Design review of a minibinder against a Myrtoideae Gnk2-homologous protein

The target was a Gnk2-homologous domain-containing protein from Myrtoideae, possibly a single domain of it. Its site was an edge β-strand, together with the adjoining sheet face and loops.

Target sequence: MATFQRIATIASAIFFTFHVARGKPDTTLVAKVCNGAKYSPWSTYDYNIGQVLDCLFDFTADSGFNKYCQSTGDDNKCYGHAACNGAISHSDCTTCLREAWKYIFDGCIYSIGAQVQLKDCRIRYEQYPFTE

Starting minibinder, 92 residues: QSPSVTVDDDDDTITITFPPDAPDDPDRIPVDLGGTDYTLDEDGILTSPDGTVLTAREDSPLDRDTLKRMIRRAKQSGATITFAKDSLERLQ

A model of the two together, with the target as the first chain:
Amino acid sequence: MATFQRIATIASAIFFTFHVARGKPDTTLVAKVCNGAKYSPWSTYDYNIGQVLDCLFDFTADSGFNKYCQSTGDDNKCYGHAACNGAISHSDCTTCLREAWKYIFDGCIYSIGAQVQLKDCRIRYEQYPFTE
Amino acid sequence: QSPSVTVDDDDDTITITFPPDAPDDPDRIPVDLGGTDYTLDEDGILTSPDGTVLTAREDSPLDRDTLKRMIRRAKQSGATITFAKDSLERLQ
């Protein structure tokens, strides 16, 4: 009885430690910029931001941790860029970029352009094409 | 009109809000950090009256050229820029 409980308790602790010790990206904020001008929710531009984000989340890690995306069509185009620290895993890059977007969603709500730099990644979107 | 500066001790951040469409944005922005009146220049460097200099950390993913571009972009677009205080270090 006691030996079985000790083994089960140790296995649970090891399992929890292993899951906690799995790599996580460093999503500590370094800097954030929010354009003061706003777009209308549910506008074409709102949709186009979503297209750019999906592209950045889906392809940045597999594109050498550095990706430019733009929305389709000619109407109210959105342009985006993302990059990750080359030392993190592909899944950690995607996780970091999703966390960077939360900083934009929470602090730059409806900004026509914004960028966030975290320790392990950055993300940016604008109404105009850009390189950085 | 002057940029507004907010120091958030709970989040350990500095936020600068540039006025939109301001034709005469100052080249130097006063920033009060812990009772010391720093001045932020267009290069992203904070300087105190006693000559203390704060700049981006050398191990920061945000190099000084990128920081300068972010500040210029924020001035041009009437944006709000937020820095983590931990992203800065004293330069001697």

At the start, strand 7 of the binder paired with the target's edge, with backbone hydrogen bonds from binder T80, T82 and A84 to target C34, K32 and V30. Between them, binder I81 and F83 rested on target V33 and A31. Binder loop residues P61 and L62 covered target V30 and Q117, while M70 and R73 of binder helix 1 reached target Q115 and E126, respectively.

All structures and outcomes described here were computed, and none was measured in an experiment. Each round mutated the best design so far, called the template.

1. T82D, in the binder's pairing strand, decreased predicted affinity sharply. The threonine had lain against target K32 and shared a backbone hydrogen bond with it. An aspartate might seem a good partner for that lysine, but the mutant could not be placed reliably on the target. Aspartate's poor fit to β-strands may have weakened the pairing.

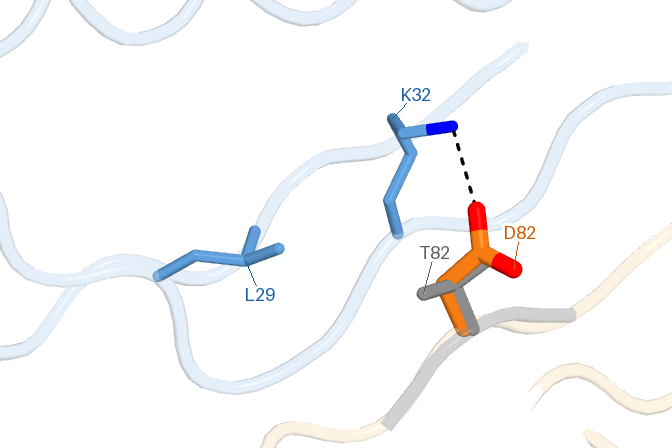
T82D beside target L29 and K32, with the old side chain gray, the new one orange and target residues blue. These views use one predicted model apiece and draw its polar contacts as dashes; only those that persist from model to model count as bonds in the text.

2. P61R and R73A together brought a large decrease in predicted affinity. Binder P61 had sat against target V30, Q117 and K119, and binder R73 had formed a salt bridge with target E126. No dependable binding arrangement emerged afterwards. A positive charge near target K119, a looser loop or the missing salt bridge could each have contributed.

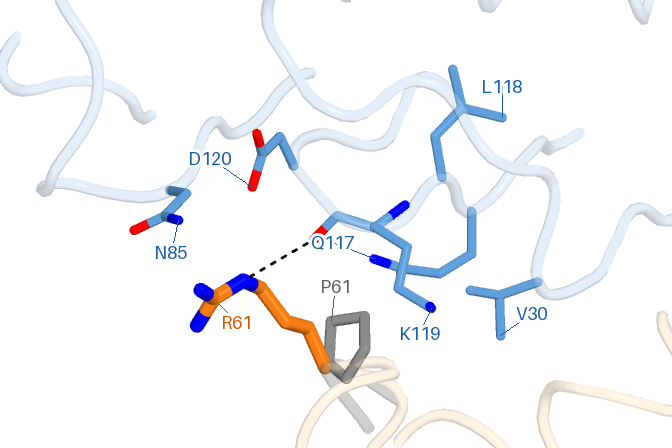
P61R with target V30, Q117, K119 and their neighbors.

3. With S77R in helix 1 and F83Y in strand 7, predicted affinity decreased steeply. Binder S77 had only grazed target N35 and G36, whereas the arginine reached target Y128, and binder G78 gained a backbone hydrogen bond to target G36. The tyrosine, however, lost most of the phenylalanine's packing on target A31. Its hydroxyl may have suited that nonpolar spot poorly, though neither mutation was tested alone.

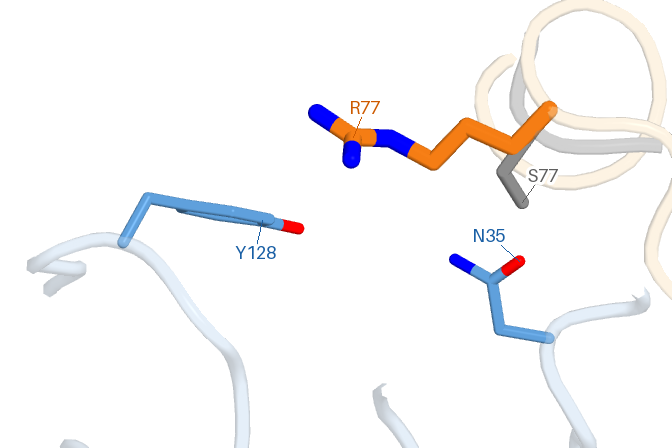
S77R with target N35 and Y128.

4. P61A decreased predicted affinity by a wide margin. The alanine still met target Q117 and K119 but no longer V30, and neighboring binder L62 came away from target Q117. Proline's ring probably served both to supply nonpolar surface and to hold this loop in shape.

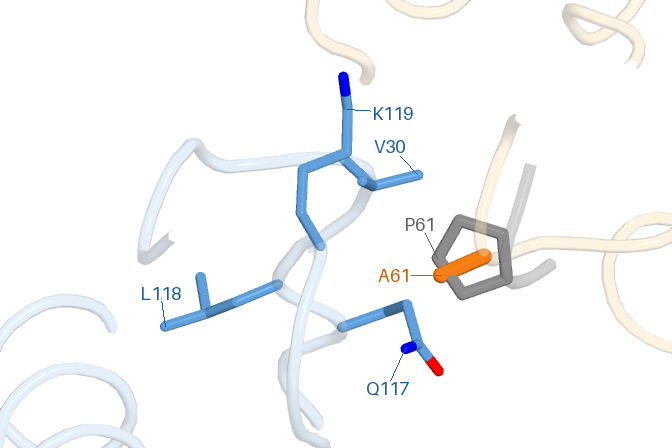
P61A with target V30, Q117, L118 and K119.

5. M70L, in helix 1, left predicted affinity about the same and was not kept. The side chain's packing moved from target Q115 to V33, a reasonable partner for leucine. Binder L62 again lost target Q117, which suggested that this loss alone did not explain round 4.

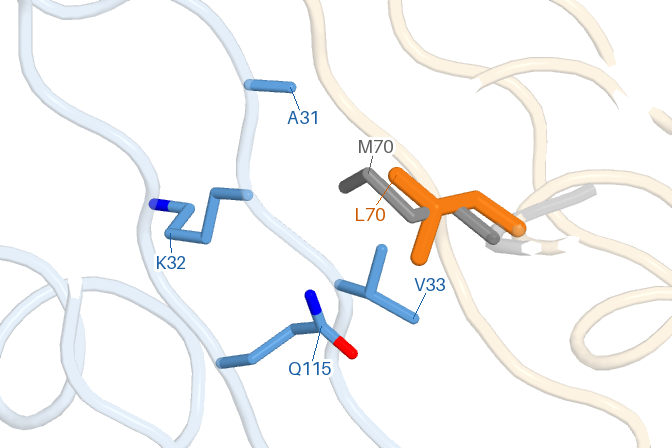
M70L with target A31, K32, V33 and Q115.

6. T82S made no appreciable difference to predicted affinity, and the template stood. Serine preserved both the backbone hydrogen bond and the packing with target K32. Threonine's methyl group therefore seemed dispensable, and the trouble in round 1 more likely came from introducing aspartate.

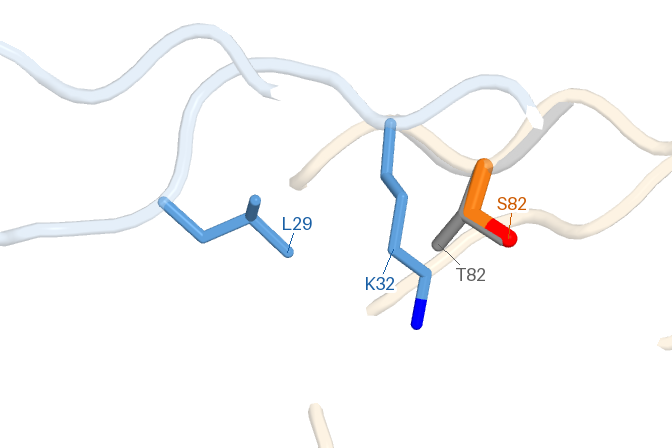
T82S beside target L29 and K32.

7. R73V combined with A84G decreased predicted affinity greatly. Valine gave up the salt bridge to target E126 and scarcely reached Q115 or R124. Glycine kept the backbone hydrogen bond to target V30 but had no side chain to pack there, and may have loosened the strand. New contacts, from binder A79 to target N35 and binder S87 to the backbone of target V30, did not compensate.

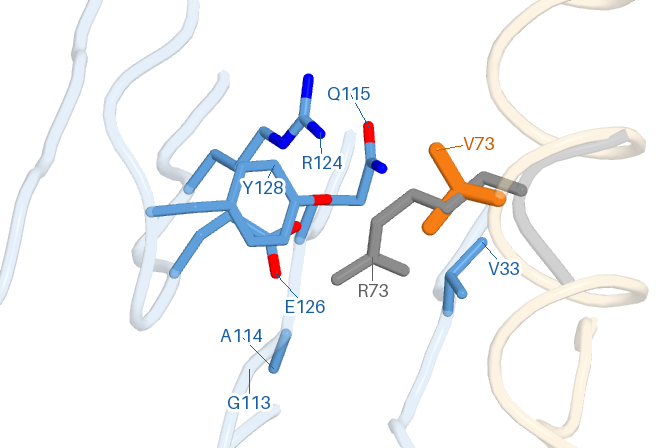
R73V with target V33, Q115, R124, E126 and nearby residues.

8. When T82S was paired with F83L, predicted affinity held roughly level, and neither was retained. The serine again maintained its contacts with target K32. Leucine only brushed target V30 and A31, and binder L62 lost target Q117. Close packing of binder F83 on target A31 thus appeared nonessential, making its loss an incomplete explanation for round 3.

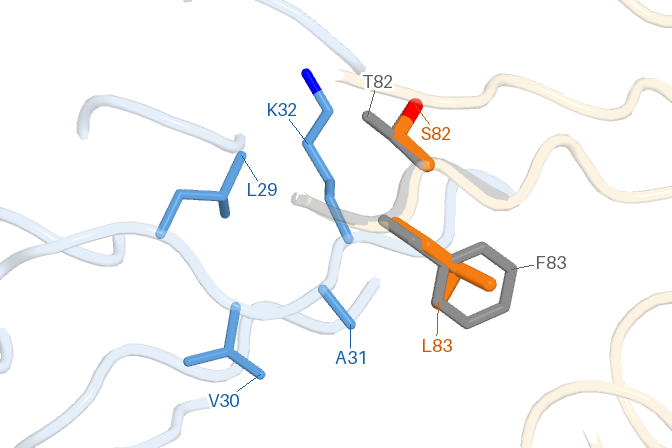
T82S and F83L along target L29, V30, A31 and K32.

9. I81L, in strand 7, increased predicted affinity and became the template. The leucine itself made only light contact with target K32 and V33, where isoleucine had packed against V33. Around it, binder R73 settled onto target V33 and Q115, binder L62 traded target Q117 for A31, and binder P61 left target V30. Moving the side-chain branch away from the backbone may have let the helix and loop seat better.

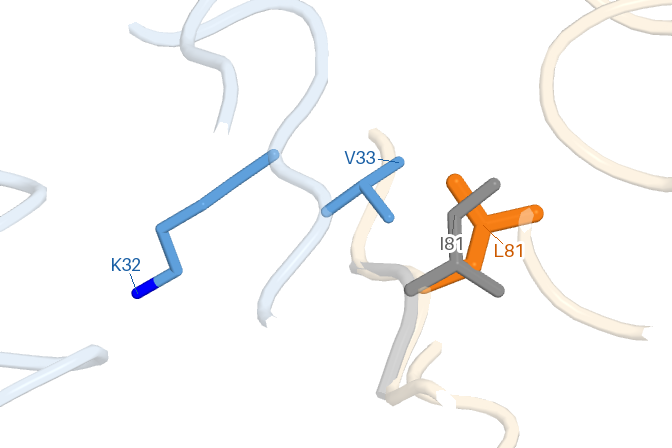
I81L beside target K32 and V33.

10. F83L and A84E, made on the new template, produced a large decrease in predicted affinity. Leucine, like the phenylalanine in this template, hardly met target V30 and A31. Glutamate kept alanine's backbone bond and packing with target V30, while binder R73 lost its packing on target Q115. A charge against nonpolar V30 was the likelier cause, since F83L had been tolerated in round 8, albeit in a different background.

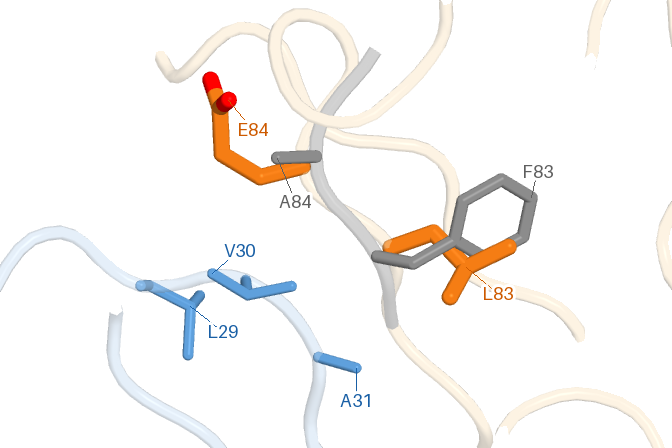
A84E and F83L with target L29, V30 and A31.

11. L81W decreased predicted affinity. Tryptophan restored the packing on target V33 that leucine lacked, but binder L62 lost target A31 and binder A84 no longer packed on target V30. Binder P61 and L62 regained their original contacts with target V30 and Q117, and binder R57 approached the similarly charged target K119. The bulky ring seemed to undo the seating gained in round 9.

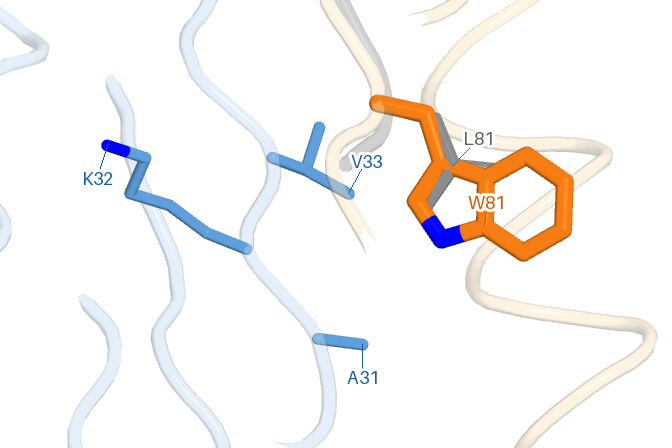
L81W with target A31, K32 and V33.

12. After A74L in helix 1, predicted affinity decreased sharply. Alanine had scarcely reached target V33; leucine pressed against it, while binder R73 lost both its V33 packing and its hydrogen bond to target Q115. Binder R57 again neared target K119. Although binder P61 gained target V30 and binder G78 bonded to target G36, the larger side chain probably crowded the helix out of position.

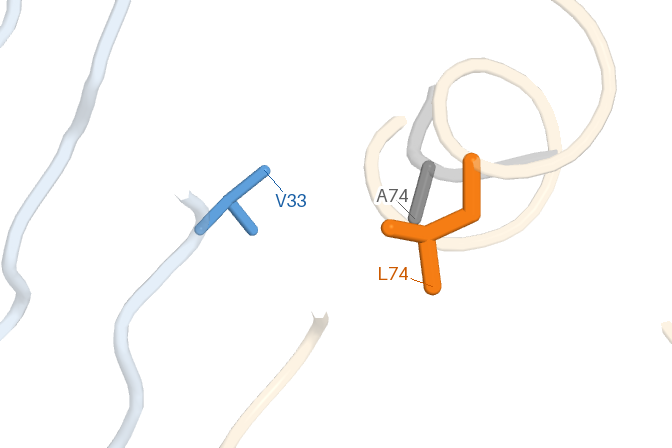
A74L beside target V33.

13. L81M led to a decrease in predicted affinity. Methionine lay against target V33, but binder L62 and M70 came off target A31 and binder R73 came off V33. The loop reverted as it had with tryptophan, with binder R57 close to target K119. Isoleucine, tryptophan and methionine all touched target V33 more than leucine did and all fared worse, so this position seemed to act mainly through its neighbors.

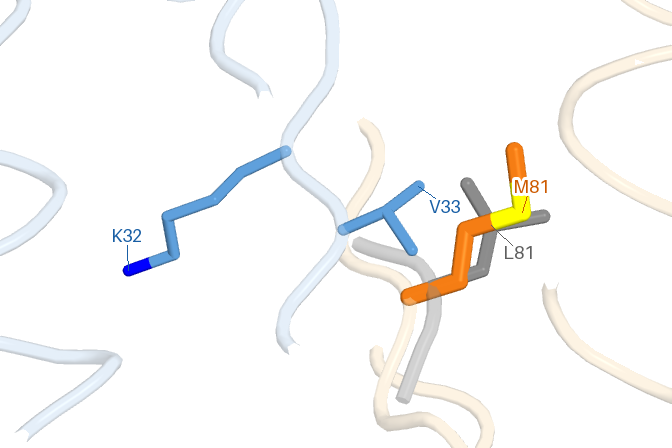
L81M beside target K32 and V33.

14. P61S with M70N decreased predicted affinity substantially. Serine packed against target V30 and Q117 and hydrogen-bonded to the K119 backbone. Asparagine kept target V33, lost A31 and bonded to Q115. Binder G78 and A79 also gained contacts with target G36 and N35, but binder L62 lost target A31, and binder R73 lost target V33 and the E126 salt bridge. The new polar bonds apparently could not repay those losses.

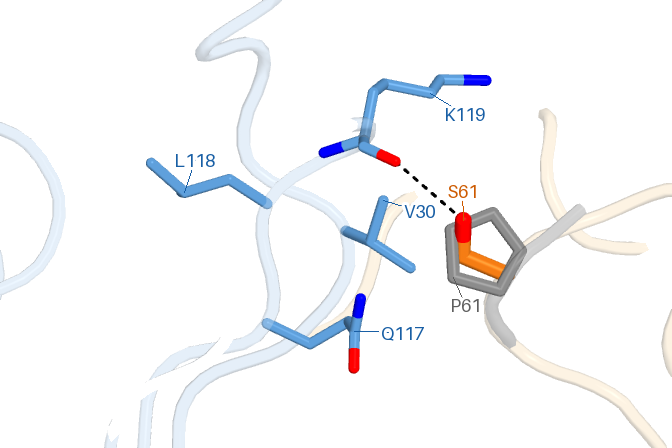
P61S with target V30, Q117, L118 and K119.

15. A79G and S87V, in the loops flanking strand 7, increased predicted affinity, and both were carried forward. Before and after, binder residue 79 only skimmed target C34 to G36, and residue 87 only skimmed target V30. Binder S77, however, now packed on target N35 and formed a backbone hydrogen bond with G36, while binder R73 lost its packing on target Q115. Glycine's flexibility may have let the helix end approach the target loop, but a contribution from valine could not be excluded.

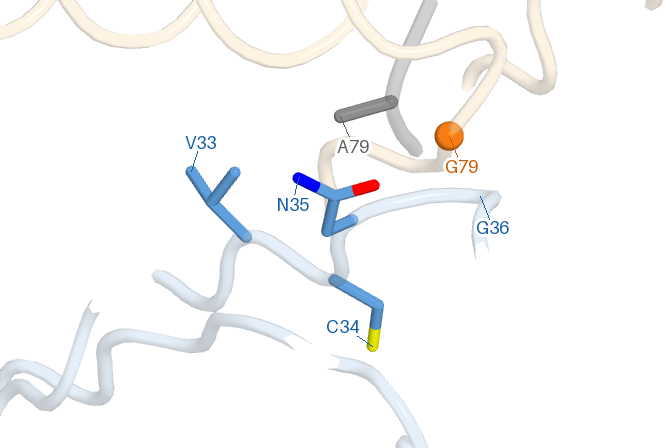
A79G with target V33, C34, N35 and G36.

16. R73T left predicted affinity essentially unchanged and was not adopted. Arginine had hydrogen-bonded to target Q115 and paired with E126, while lying against the positively charged R124. Threonine made only glancing contacts with them. Relief from repulsion may have offset the lost attraction, so the missing salt bridge alone probably did not explain rounds 2, 7 and 14.

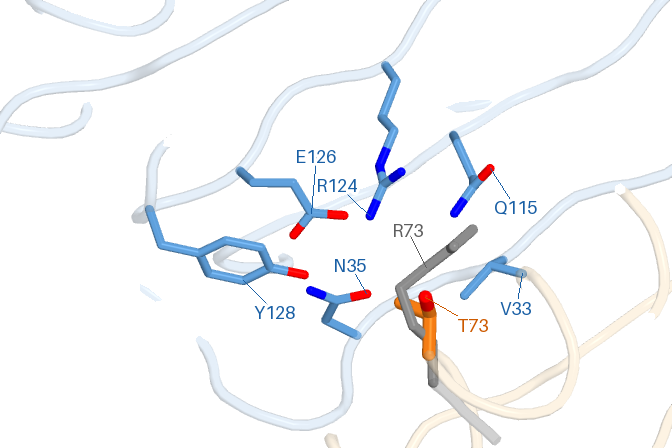
R73T with target Q115, R124, E126 and surrounding residues.

17. G78Q and G79L together decreased predicted affinity. Glutamine found no stable partner, where glycine had grazed target G36. Leucine gained packing on target V33 and N35, but binder S77 lost its hold on target N35 and G36, and binder M70 left target V33. This fitted the idea that the turn needed small, flexible residues, without showing which glycine mattered.

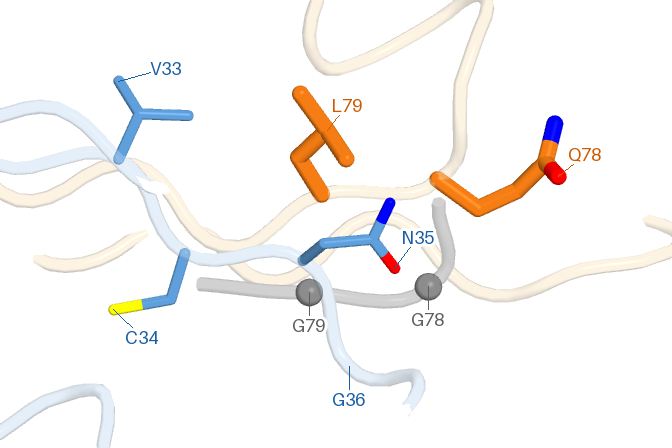
G79L and G78Q with target V33, C34, N35 and G36.

The best design was the round 15 template, carrying A79G, I81L and S87V. Its predicted affinity was far above that of the start, and its interface was modelled with confidence.

Final sequence: QSPSVTVDDDDDTITITFPPDAPDDPDRIPVDLGGTDYTLDEDGILTSPDGTVLTAREDSPLDRDTLKRMIRRAKQSGGTLTFAKDVLERLQ

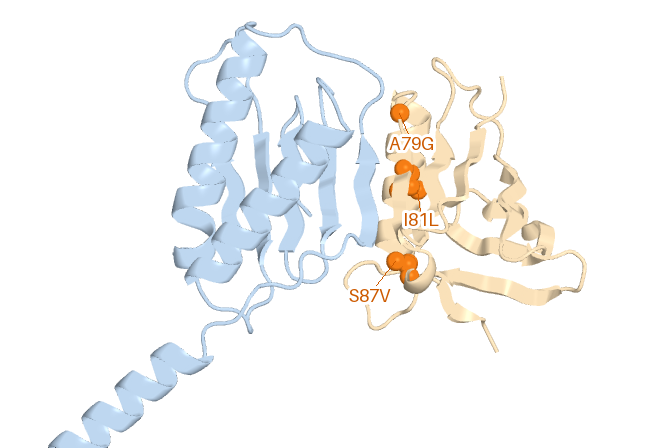
The final complex, with the target pale blue, the binder pale orange and side chains that differ from the start as orange spheres.

For this target, the predictions favored a binder strand paired through the backbones of positions 80, 82 and 84 with target C34, K32 and V30. Threonine or serine served at binder position 82, alanine at 84 and leucine at 81, while 83 accepted phenylalanine or, in the starting background, leucine. Over the target's sheet, they favored proline at binder position 61 against target Q117 and K119, with nonpolar side chains at 62 and 70 covering target V30, A31 and V33. Binder position 73 took arginine or threonine. Glycines at 78 and 79, alongside valine at 87, accompanied the backbone bond from binder S77 to target G36.

The predictions disfavored aspartate at binder position 82, replacement of P61, and extra bulk aimed at target V33 from positions 74 and 81. Paired mutations also cast doubt on glycine or glutamate at 84, asparagine at 70 and leucine at 79. A new local contact was generally a poor trade when it displaced the binder's neighboring helix and loops.